# Fitting a minibinder to a bacterial amidohydrolase

The target is a bacterial protein of the amidohydrolase family, and the sequence used here may be just one domain of it. Its site combines a strand available for backbone pairing, a largely hydrophobic patch on neighbouring helices, and a rim of loops. Every structure and every effect on binding described here comes from computation, not from experiment.

Target sequence: MPATEAAPRYLIRNALLYDGDCETGYTADLLVEDGKIAAVSRTPLPEPAGARVIDATGKWVTPGFIDIHTHYDAEVEINPGLSESLRHGVTTVSMGSCGLSLVMGTPDDLADMFTRVEGIPSDYVKGLLREVKDWDGPGDYWAHLGRLPLGPNLASFVGHSTIRAAAMGMERSLSTGNEPTREEMARMDGSLQEALDAGFLGLSLNLLHYDRMDGDRYRSRPT

Starting binder, 65 residues: RLVQMIAIDAKGNVYTARFPLPDPNDFDEVRDAVKEFLKMVEEEREEDGDDDDDEDLEINIFFFP

Backbone model:
Amino acid sequence: MPATEAAPRYLIRNALLYDGDCETGYTADLLVEDGKIAAVSRTPLPEPAGARVIDATGKWVTPGFIDIHTHYDAEVEINPGLSESLRHGVTTVSMGSCGLSLVMGTPDDLADMFTRVEGIPSDYVKGLLREVKDWDGPGDYWAHLGRLPLGPNLASFVGHSTIRAAAMGMERSLSTGNEPTREEMARMDGSLQEALDAGFLGLSLNLLHYDRMDGDRYRSRPT
Amino acid sequence: RLVQMIAIDAKGNVYTARFPLPDPNDFDEVRDAVKEFLKMVEEEREEDGDDDDDEDLEINIFFFP
Repeated sequence: MPATEAAPRYLIRNALLYDGDCETGYTADLLVEDGKIAAVSRTPLPEPAGARVIDATGKWVTPGFIDIHTHYDAEVEINPGLSESLRHGVTTVSMGSCGLSLVMGTPDDLADMFTRVEGIPSDYVKGLLREVKDWDGPGDYWAHLGRLPLGPNLASFVGHSTIRAAAMGMERSLSTGNEPTREEMARMDGSLQEALDAGFLGLSLNLLHYDRMDGDRYRSRPT
Repeated sequence: RLVQMIAIDAKGNVYTARFPLPDPNDFDEVRDAVKEFLKMVEEEREEDGDDDDDEDLEINIFFFP
């Protein structure tokens, strides 16, 4: 078909294919059309007109890797291609780790939280967020990310510290020993439900083991 | 409902468990399940003779219907 010469098509020849079903790899040709595997054959495939041929003799082909723990929350706003991950075969990344996510809160509060937990310079995060933040919650956040020229697929957790700060206010959330009020807990429950409904994977926490054998030693801290 | 918890320590060791939560959108129940999970992780570390408990843990909780 004449129009298919303009479509991205790849013929991968002689790969050692690990397809996720087999205990061991096997030699195969793969045809990729329109971003999908169109054929897998243990015998040579005919070369389609206009296809890019990749000789994979002596090389592996595997499903794309998934990086389940990244700190790309800010990086994706600057370098949405995330090309270092792609060049290493990572095709899906998860962010929103360590109890922190950019999904809710003010730029100043988010910058303060990221500095306290991740050690990232506050002025850098604050400046970035003041420039790019146009979302107010999980659905808006995904819509924002969906407009970026992303390289890998994105998934995210919602951060516990982020939810806590949004529900209690930054000052109360950071004070040692403050427990959420009943109303603050209801807001936290609602924020978690909203994130789950929008397709977030779940909740992330960062717990510090720093002194006590009892008490809140395992509770996530907004610091 | 069922949640999957994954903990990663500073050395890169991974610990996992599944917990049935009657109300997974209730933070009190999530907190109690996290405390139980951390107890299991700590017991596993003590059985290996590793008493270093000053390391941070990063926990991801996957929520499934």

At the outset, the binder's third strand, Asp56 to Phe63, pairs with the target's Leu201 to Leu207. The binder's first helix sets Phe27 against the helical patch, and an acidic loop precedes the paired strand. Each trial makes substitutions in the running best, initially this starting design, and is compared with it.

## The helix and its neighbours

What happens with F27I + F62T, one substitution in the binder's helix and one in its strand? Predicted affinity falls. The binder's Phe27 lies among the target's His160, Ile163, Met185, Met188, Asp189, Leu192 and Leu203, whereas Ile27, in a shifted pose, rests on Thr223 instead. Thr62 only grazes the target's Phe157 and Leu201, which Phe62 covers. A new salt bridge from the binder's Glu42 to the target's Arg212 does not rescue the design. Lost aromatic surface is a likely cause, though the two substitutions cannot be weighed separately.

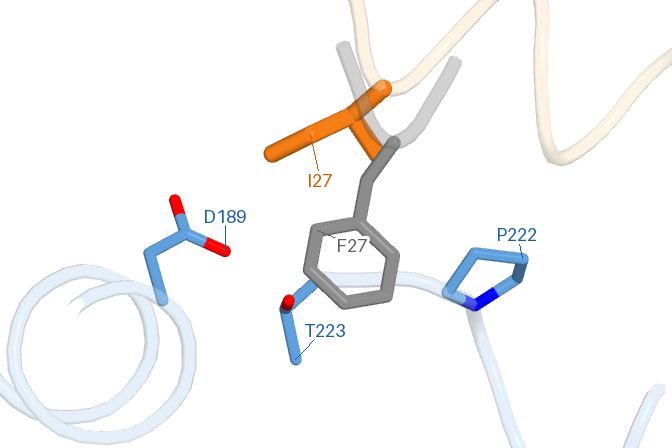
F27I near the target's Asp189, Pro222 and Thr223, with the old binder laid onto the new pose, the old side chain gray, the new one orange and target residues blue. These views use one predicted model apiece and draw its polar contacts as dashes; the text counts only contacts that most of the models share.

How does the binder take V30M + D53Y, in the helix and the loop? It is expected to be a much weaker binder. Val30 only brushes the target's Leu203 and Asp53 has no lasting partner, yet the variant cannot be placed on the target with confidence. Both side chains grow, so crowding is conceivable, but the old contacts do not explain so large a loss.

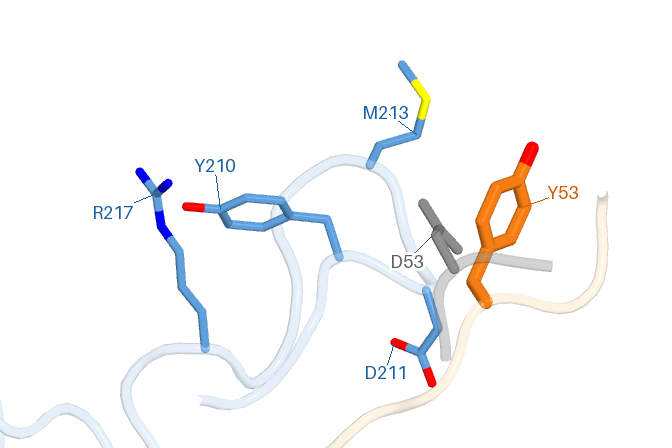
D53Y with the target's Tyr210, Asp211, Met213 and Arg217.

What does R31Y do, further along the helix? Predicted affinity rises, and this becomes the running best. Arg31 makes no consistent contact, while Tyr31 hydrogen-bonds to the target's His160 and packs against His160, Met185 and Pro222. Tyrosine seems to suit this mixed surface, offering a ring to the nonpolar atoms and a hydroxyl to the histidine. The binder's loop also engages the target's His209 and Arg212.

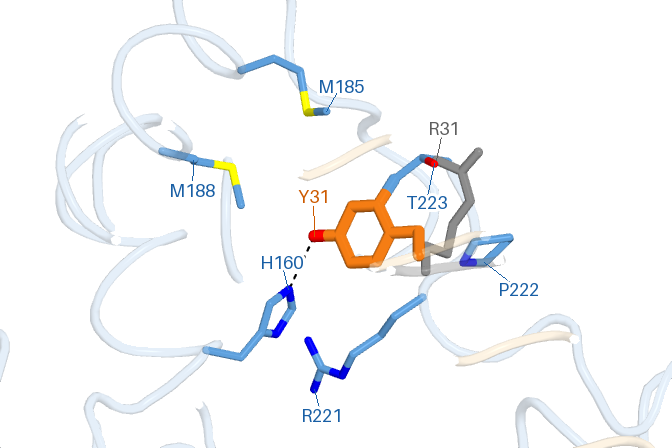
R31Y with the target's His160, Met185, Met188 and Pro222.

## The paired strand and the helix face

What follows from L57Q + F63D, near opposite ends of the strand? Predicted affinity falls sharply, and no reliable pose emerges. In the running best, the binder's Leu57 pairs backbones with the target's Leu207 and leans on Arg212, while Phe63 pairs with Leu201 and packs against Leu196 and Gly202. Polar replacements probably remove hydrophobic support for the pairing, and aspartate is generally a poor strand former. Either substitution, or both, could be responsible.

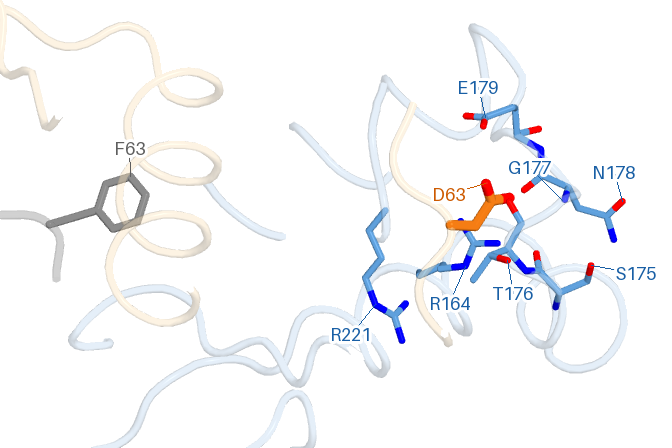
F63D, with the variant laid onto the earlier design's pose, near the target's Arg164, Ser175 to Glu179 and Arg221.

Does K35R, which keeps a positive charge on the helix, change anything? Predicted affinity stays about level, so the lysine remains. The binder's Lys35 lies against the target's Tyr218, whereas Arg35 finds no regular partner, and the loop lets go of the target's His209 and Arg212. These contacts apparently contribute little.

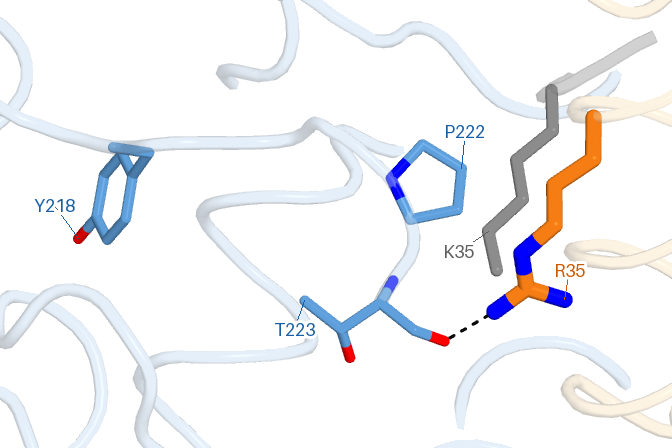
K35R with the target's Tyr218, Pro222 and Thr223.

And V30T, which gives a helix side chain a hydroxyl while keeping its shape? The result is expected to be a weaker binder. Val30 lightly touches the target's Leu192 and Leu203, and Thr30 reaches only Leu203. Elsewhere, the binder's Asn25 loses its hydrogen bond to the target's Gln193 and the binder's Leu38 leaves Leu207, though Asp56 gains a salt bridge to the target's Arg221. A polar group may be poorly accommodated beside these leucines, even where contact is light.

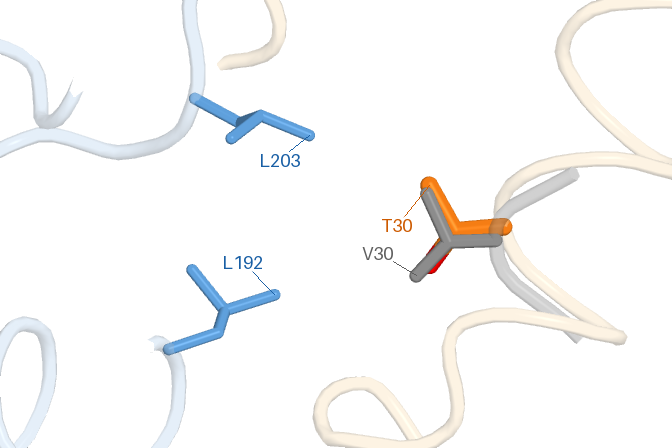
V30T with the target's Leu192 and Leu203.

## The loop, the strand and the rim

What comes of removing two negative charges with E46Q + D53G? Predicted affinity hardly moves, and the running best stands. Position 46, in the binder's helix, stays clear of the target with either residue. In the loop, Asp53 has a salt bridge to the target's Arg217 and a backbone hydrogen bond to Arg212, and Gly53 keeps neither. Such bonds at the rim probably compete with water and yield little net gain.

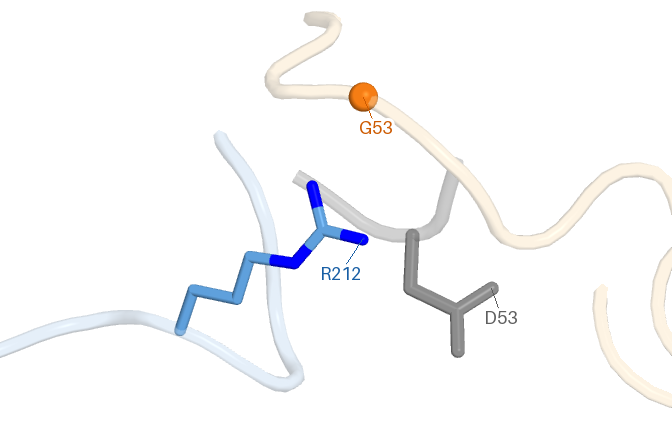
D53G beside the target's Arg212, with the old binder laid onto the new pose.

How does the strand respond to the hydrophobic pair D56I + N60F? The design is expected to bind about as well as before, and neither substitution is kept. Asp56 packs on the target's Leu208 and hydrogen-bonds to the backbone of His209, while Ile56 packs on Leu207 instead. Asn60 meets only the target's Phe157, and Phe60 extends to His69, Ser97 and Ser204 too. The added surface is mostly polar, which may limit the ring's value, or gains and losses may cancel.

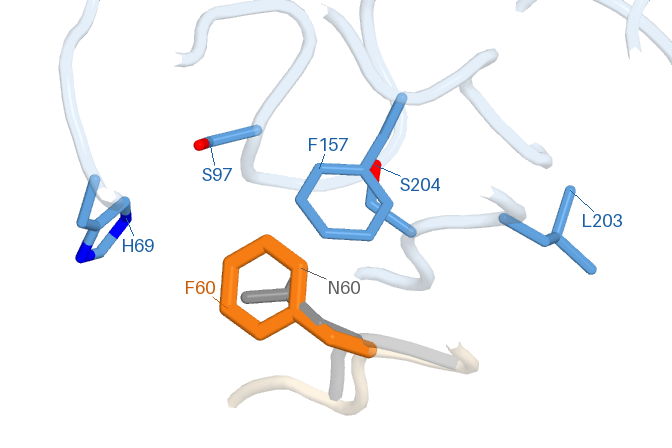
N60F with the target's His69, Ser97, Phe157 and Ser204.

What about D32H, next to the helix's new tyrosine? Predicted affinity is essentially unchanged, and Asp32 stays. Neither aspartate nor histidine holds a contact with the target here, so the position probably has little part in recognition.

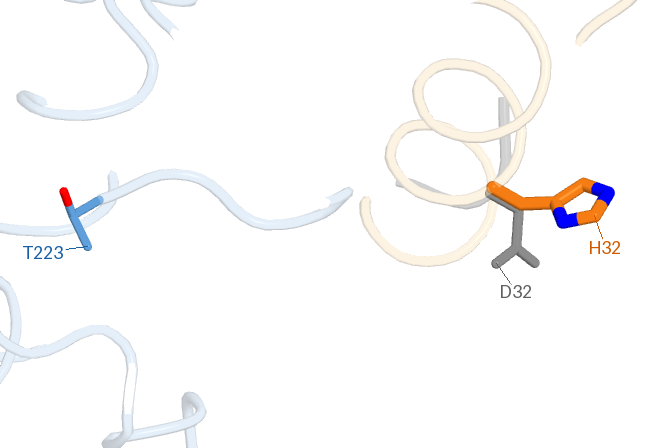
D32H near the target's Thr223.

What is the effect of shortening an acidic strand residue with E58D? This variant is expected to be a comparable binder and is set aside. Glu58 rests on the target's Cys98, whereas Asp58 hydrogen-bonds to Asn206. The binder's Glu55 gains a backbone bond with the target's His209, and its Leu38 slips off Leu207. The exchanges seem to balance.

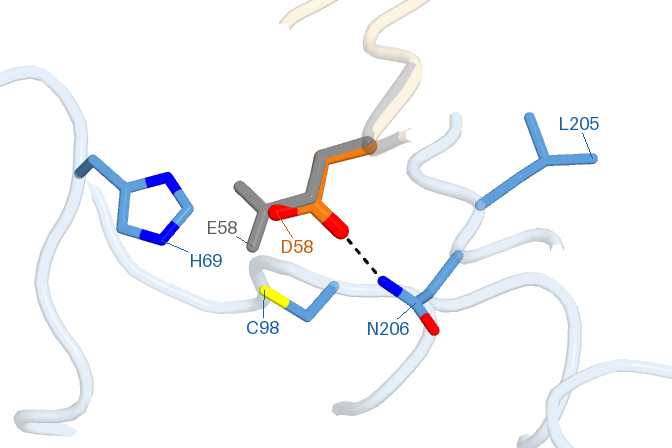
E58D with the target's His69, Cys98, Leu205 and Asn206.

Where does K35Y, another tyrosine on the helix, lead? Predicted affinity holds steady, and Lys35 again stays. Tyr35 gives up the lysine's contact with the target's Tyr218 and settles on nothing else. An aromatic ring presumably has little to offer without a surface to lie against.

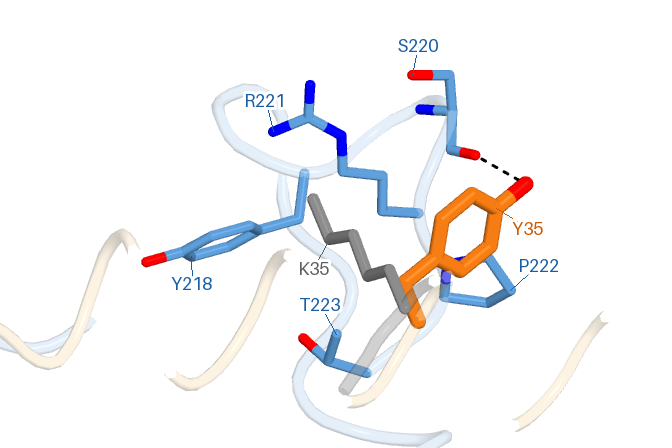
K35Y with the target's Tyr218, Ser220, Arg221 and Pro222.

How does D53W, a bulky residue in the loop, fare? There is no clear change in predicted affinity, so it is not adopted. Trp53 trades the aspartate's bonds with the target's Arg212 and Arg217 for packing on His209, while the binder's Asp28 takes up a salt bridge to Arg217. This tolerance of bulk casts suspicion on V30M in the earlier V30M + D53Y pair, although the background differs and methionine is never tried alone.

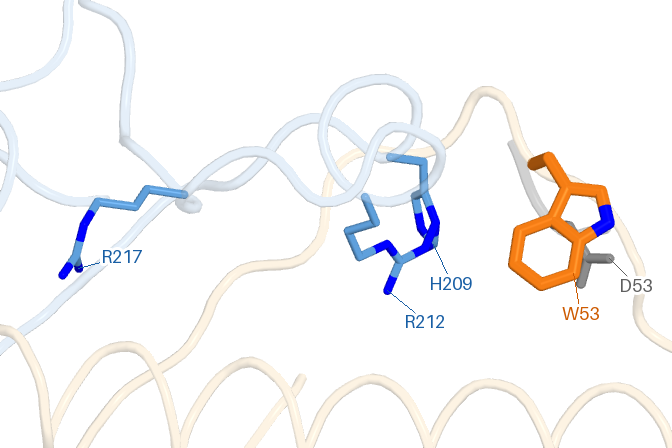
D53W with the target's His209, Arg212 and Arg217.

What does L57I do to the strand? Predicted affinity remains much the same, and the leucine is retained. Ile57 preserves both the backbone bond to the target's Leu207 and the packing on Arg212. Either hydrophobic isomer appears able to support the pairing.

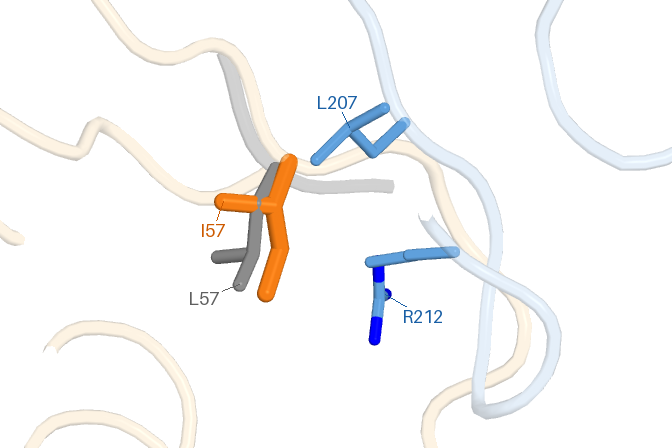
L57I with the target's Leu207 and Arg212.

## The helical patch and the strand's flanks

What happens when two rings are exchanged in Y31F + F62H? The variant is expected to be a weaker binder. Without a hydroxyl, Phe31 still touches the target's His160 but cannot hydrogen-bond to it, and it also loses Met185 and Pro222. On the strand, the more polar His62 keeps the target's Leu201 but loses Phe157. Both losses could matter, and this trial cannot divide the cost between them.

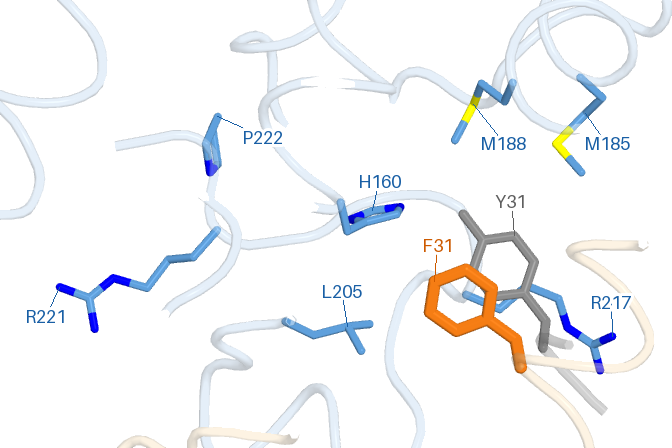
Y31F with the target's His160, Met185, Arg217 and Pro222.

What about K35D + D54L, reversing a charge on the helix and removing one from the loop? Predicted affinity rises, and both substitutions enter the running best. Where Lys35 packs on the target's Tyr218, Asp35 merely skims Arg217 and Tyr218. Where Asp54 packs on the target's His209, Leu54 only brushes Leu207. These slight contacts do not explain the gain, but elsewhere the binder's Asn25 and Phe63 now pack on the target's Leu192, and its Leu57 on Leu207. Closer seating may be the reason, perhaps helped by a negative charge near Arg217, though neither substitution can be credited alone.

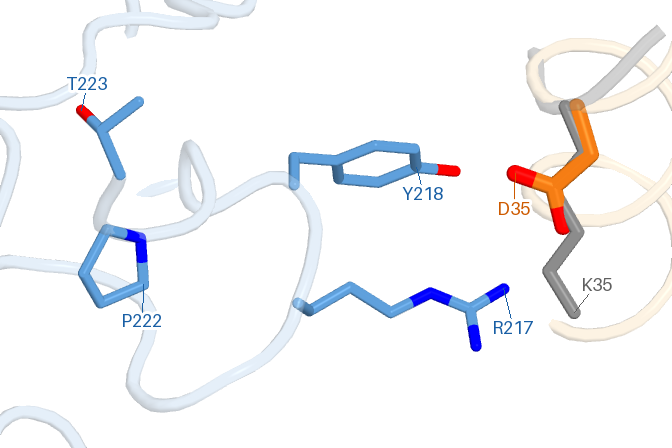
K35D with the target's Arg217, Tyr218, Pro222 and Thr223.

What does adding a hydroxyl with F27Y do at the start of the helix? Predicted affinity falls. Tyr27 retains most of the phenylalanine's packing and hydrogen-bonds to the target's His160, but loses Met185. Meanwhile the binder's Tyr31 loses its own bond to His160, and Asn25 and Phe63 come away from the target's Leu192. The new hydroxyl seems to compete for a partner already taken, while disturbing a mostly nonpolar pocket.

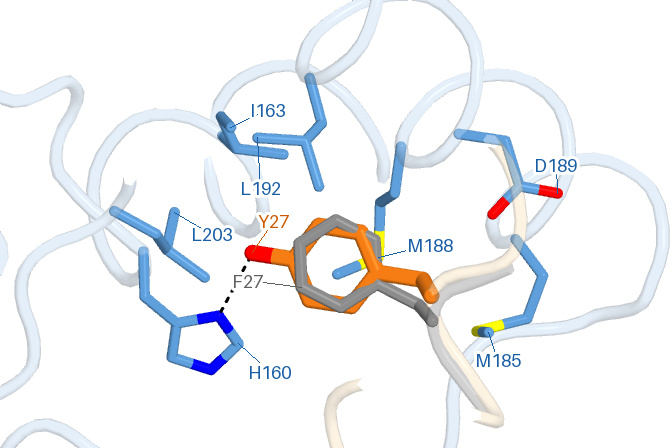
F27Y with the target's His160, Ile163, Met185, Met188, Leu192 and Leu203.

How does D56S play out at the entrance to the strand? It is expected to bind about equally well, so Asp56 is kept. The aspartate pairs backbones with the target's Leu207, packs on Leu208 and hydrogen-bonds to His209, while Ser56 barely reaches the two leucines. New packing of the binder's Ile59 on Leu207 may compensate.

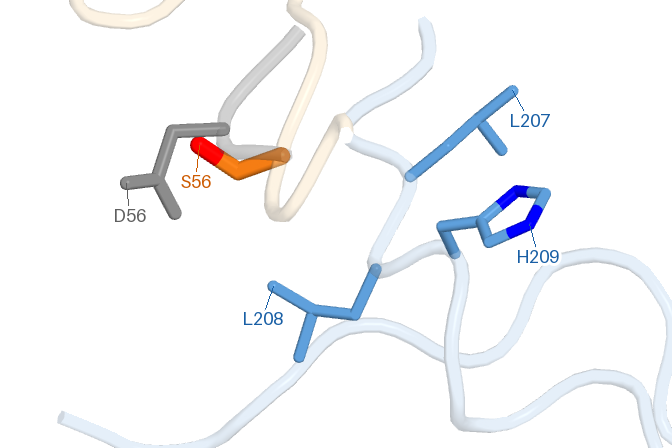
D56S with the target's Leu207, Leu208 and His209.

## What this target wants

The best design overall carries R31Y + K35D + D54L. Its interface is modelled with confidence, and its predicted affinity is far above that of the start.

Final binder: RLVQMIAIDAKGNVYTARFPLPDPNDFDEVYDAVDEFLKMVEEEREEDGDDDDLEDLEINIFFFP

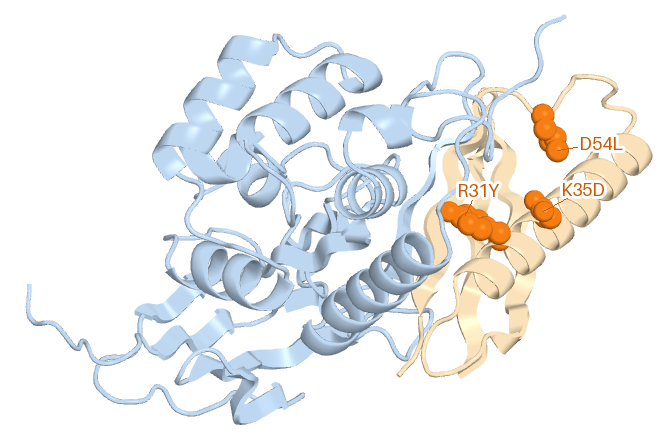
The whole final complex, with the target pale blue, the binder pale orange and side chains that differ from the start as orange spheres.

The predictions favor a binder strand that pairs with the target's Leu201, Leu203, Leu205 and Leu207 through hydrophobic residues: leucine or isoleucine at 57, Ile59, Ile61 and Phe63, with Phe62 covering the target's Phe157. Ile59 and Ile61 are never varied, so their importance is inferred from contacts alone.

On the binder's helix, the predictions favor phenylalanine at 27 in the hydrophobic pocket, a small nonpolar valine at 30, and tyrosine at 31 to bond with the target's His160. Asp35 and Leu54 are favored as a pair, while binder positions 32, 46, 53, 56, 58 and 60 appear more forgiving.

The models argue against a hydroxyl at binder position 27 or 30 and, on the evidence of paired substitutions, against polar residues at 57, 62 and 63. They also suggest that an extra hydrogen bond or ring is worth little unless the existing hydrophobic fit is preserved.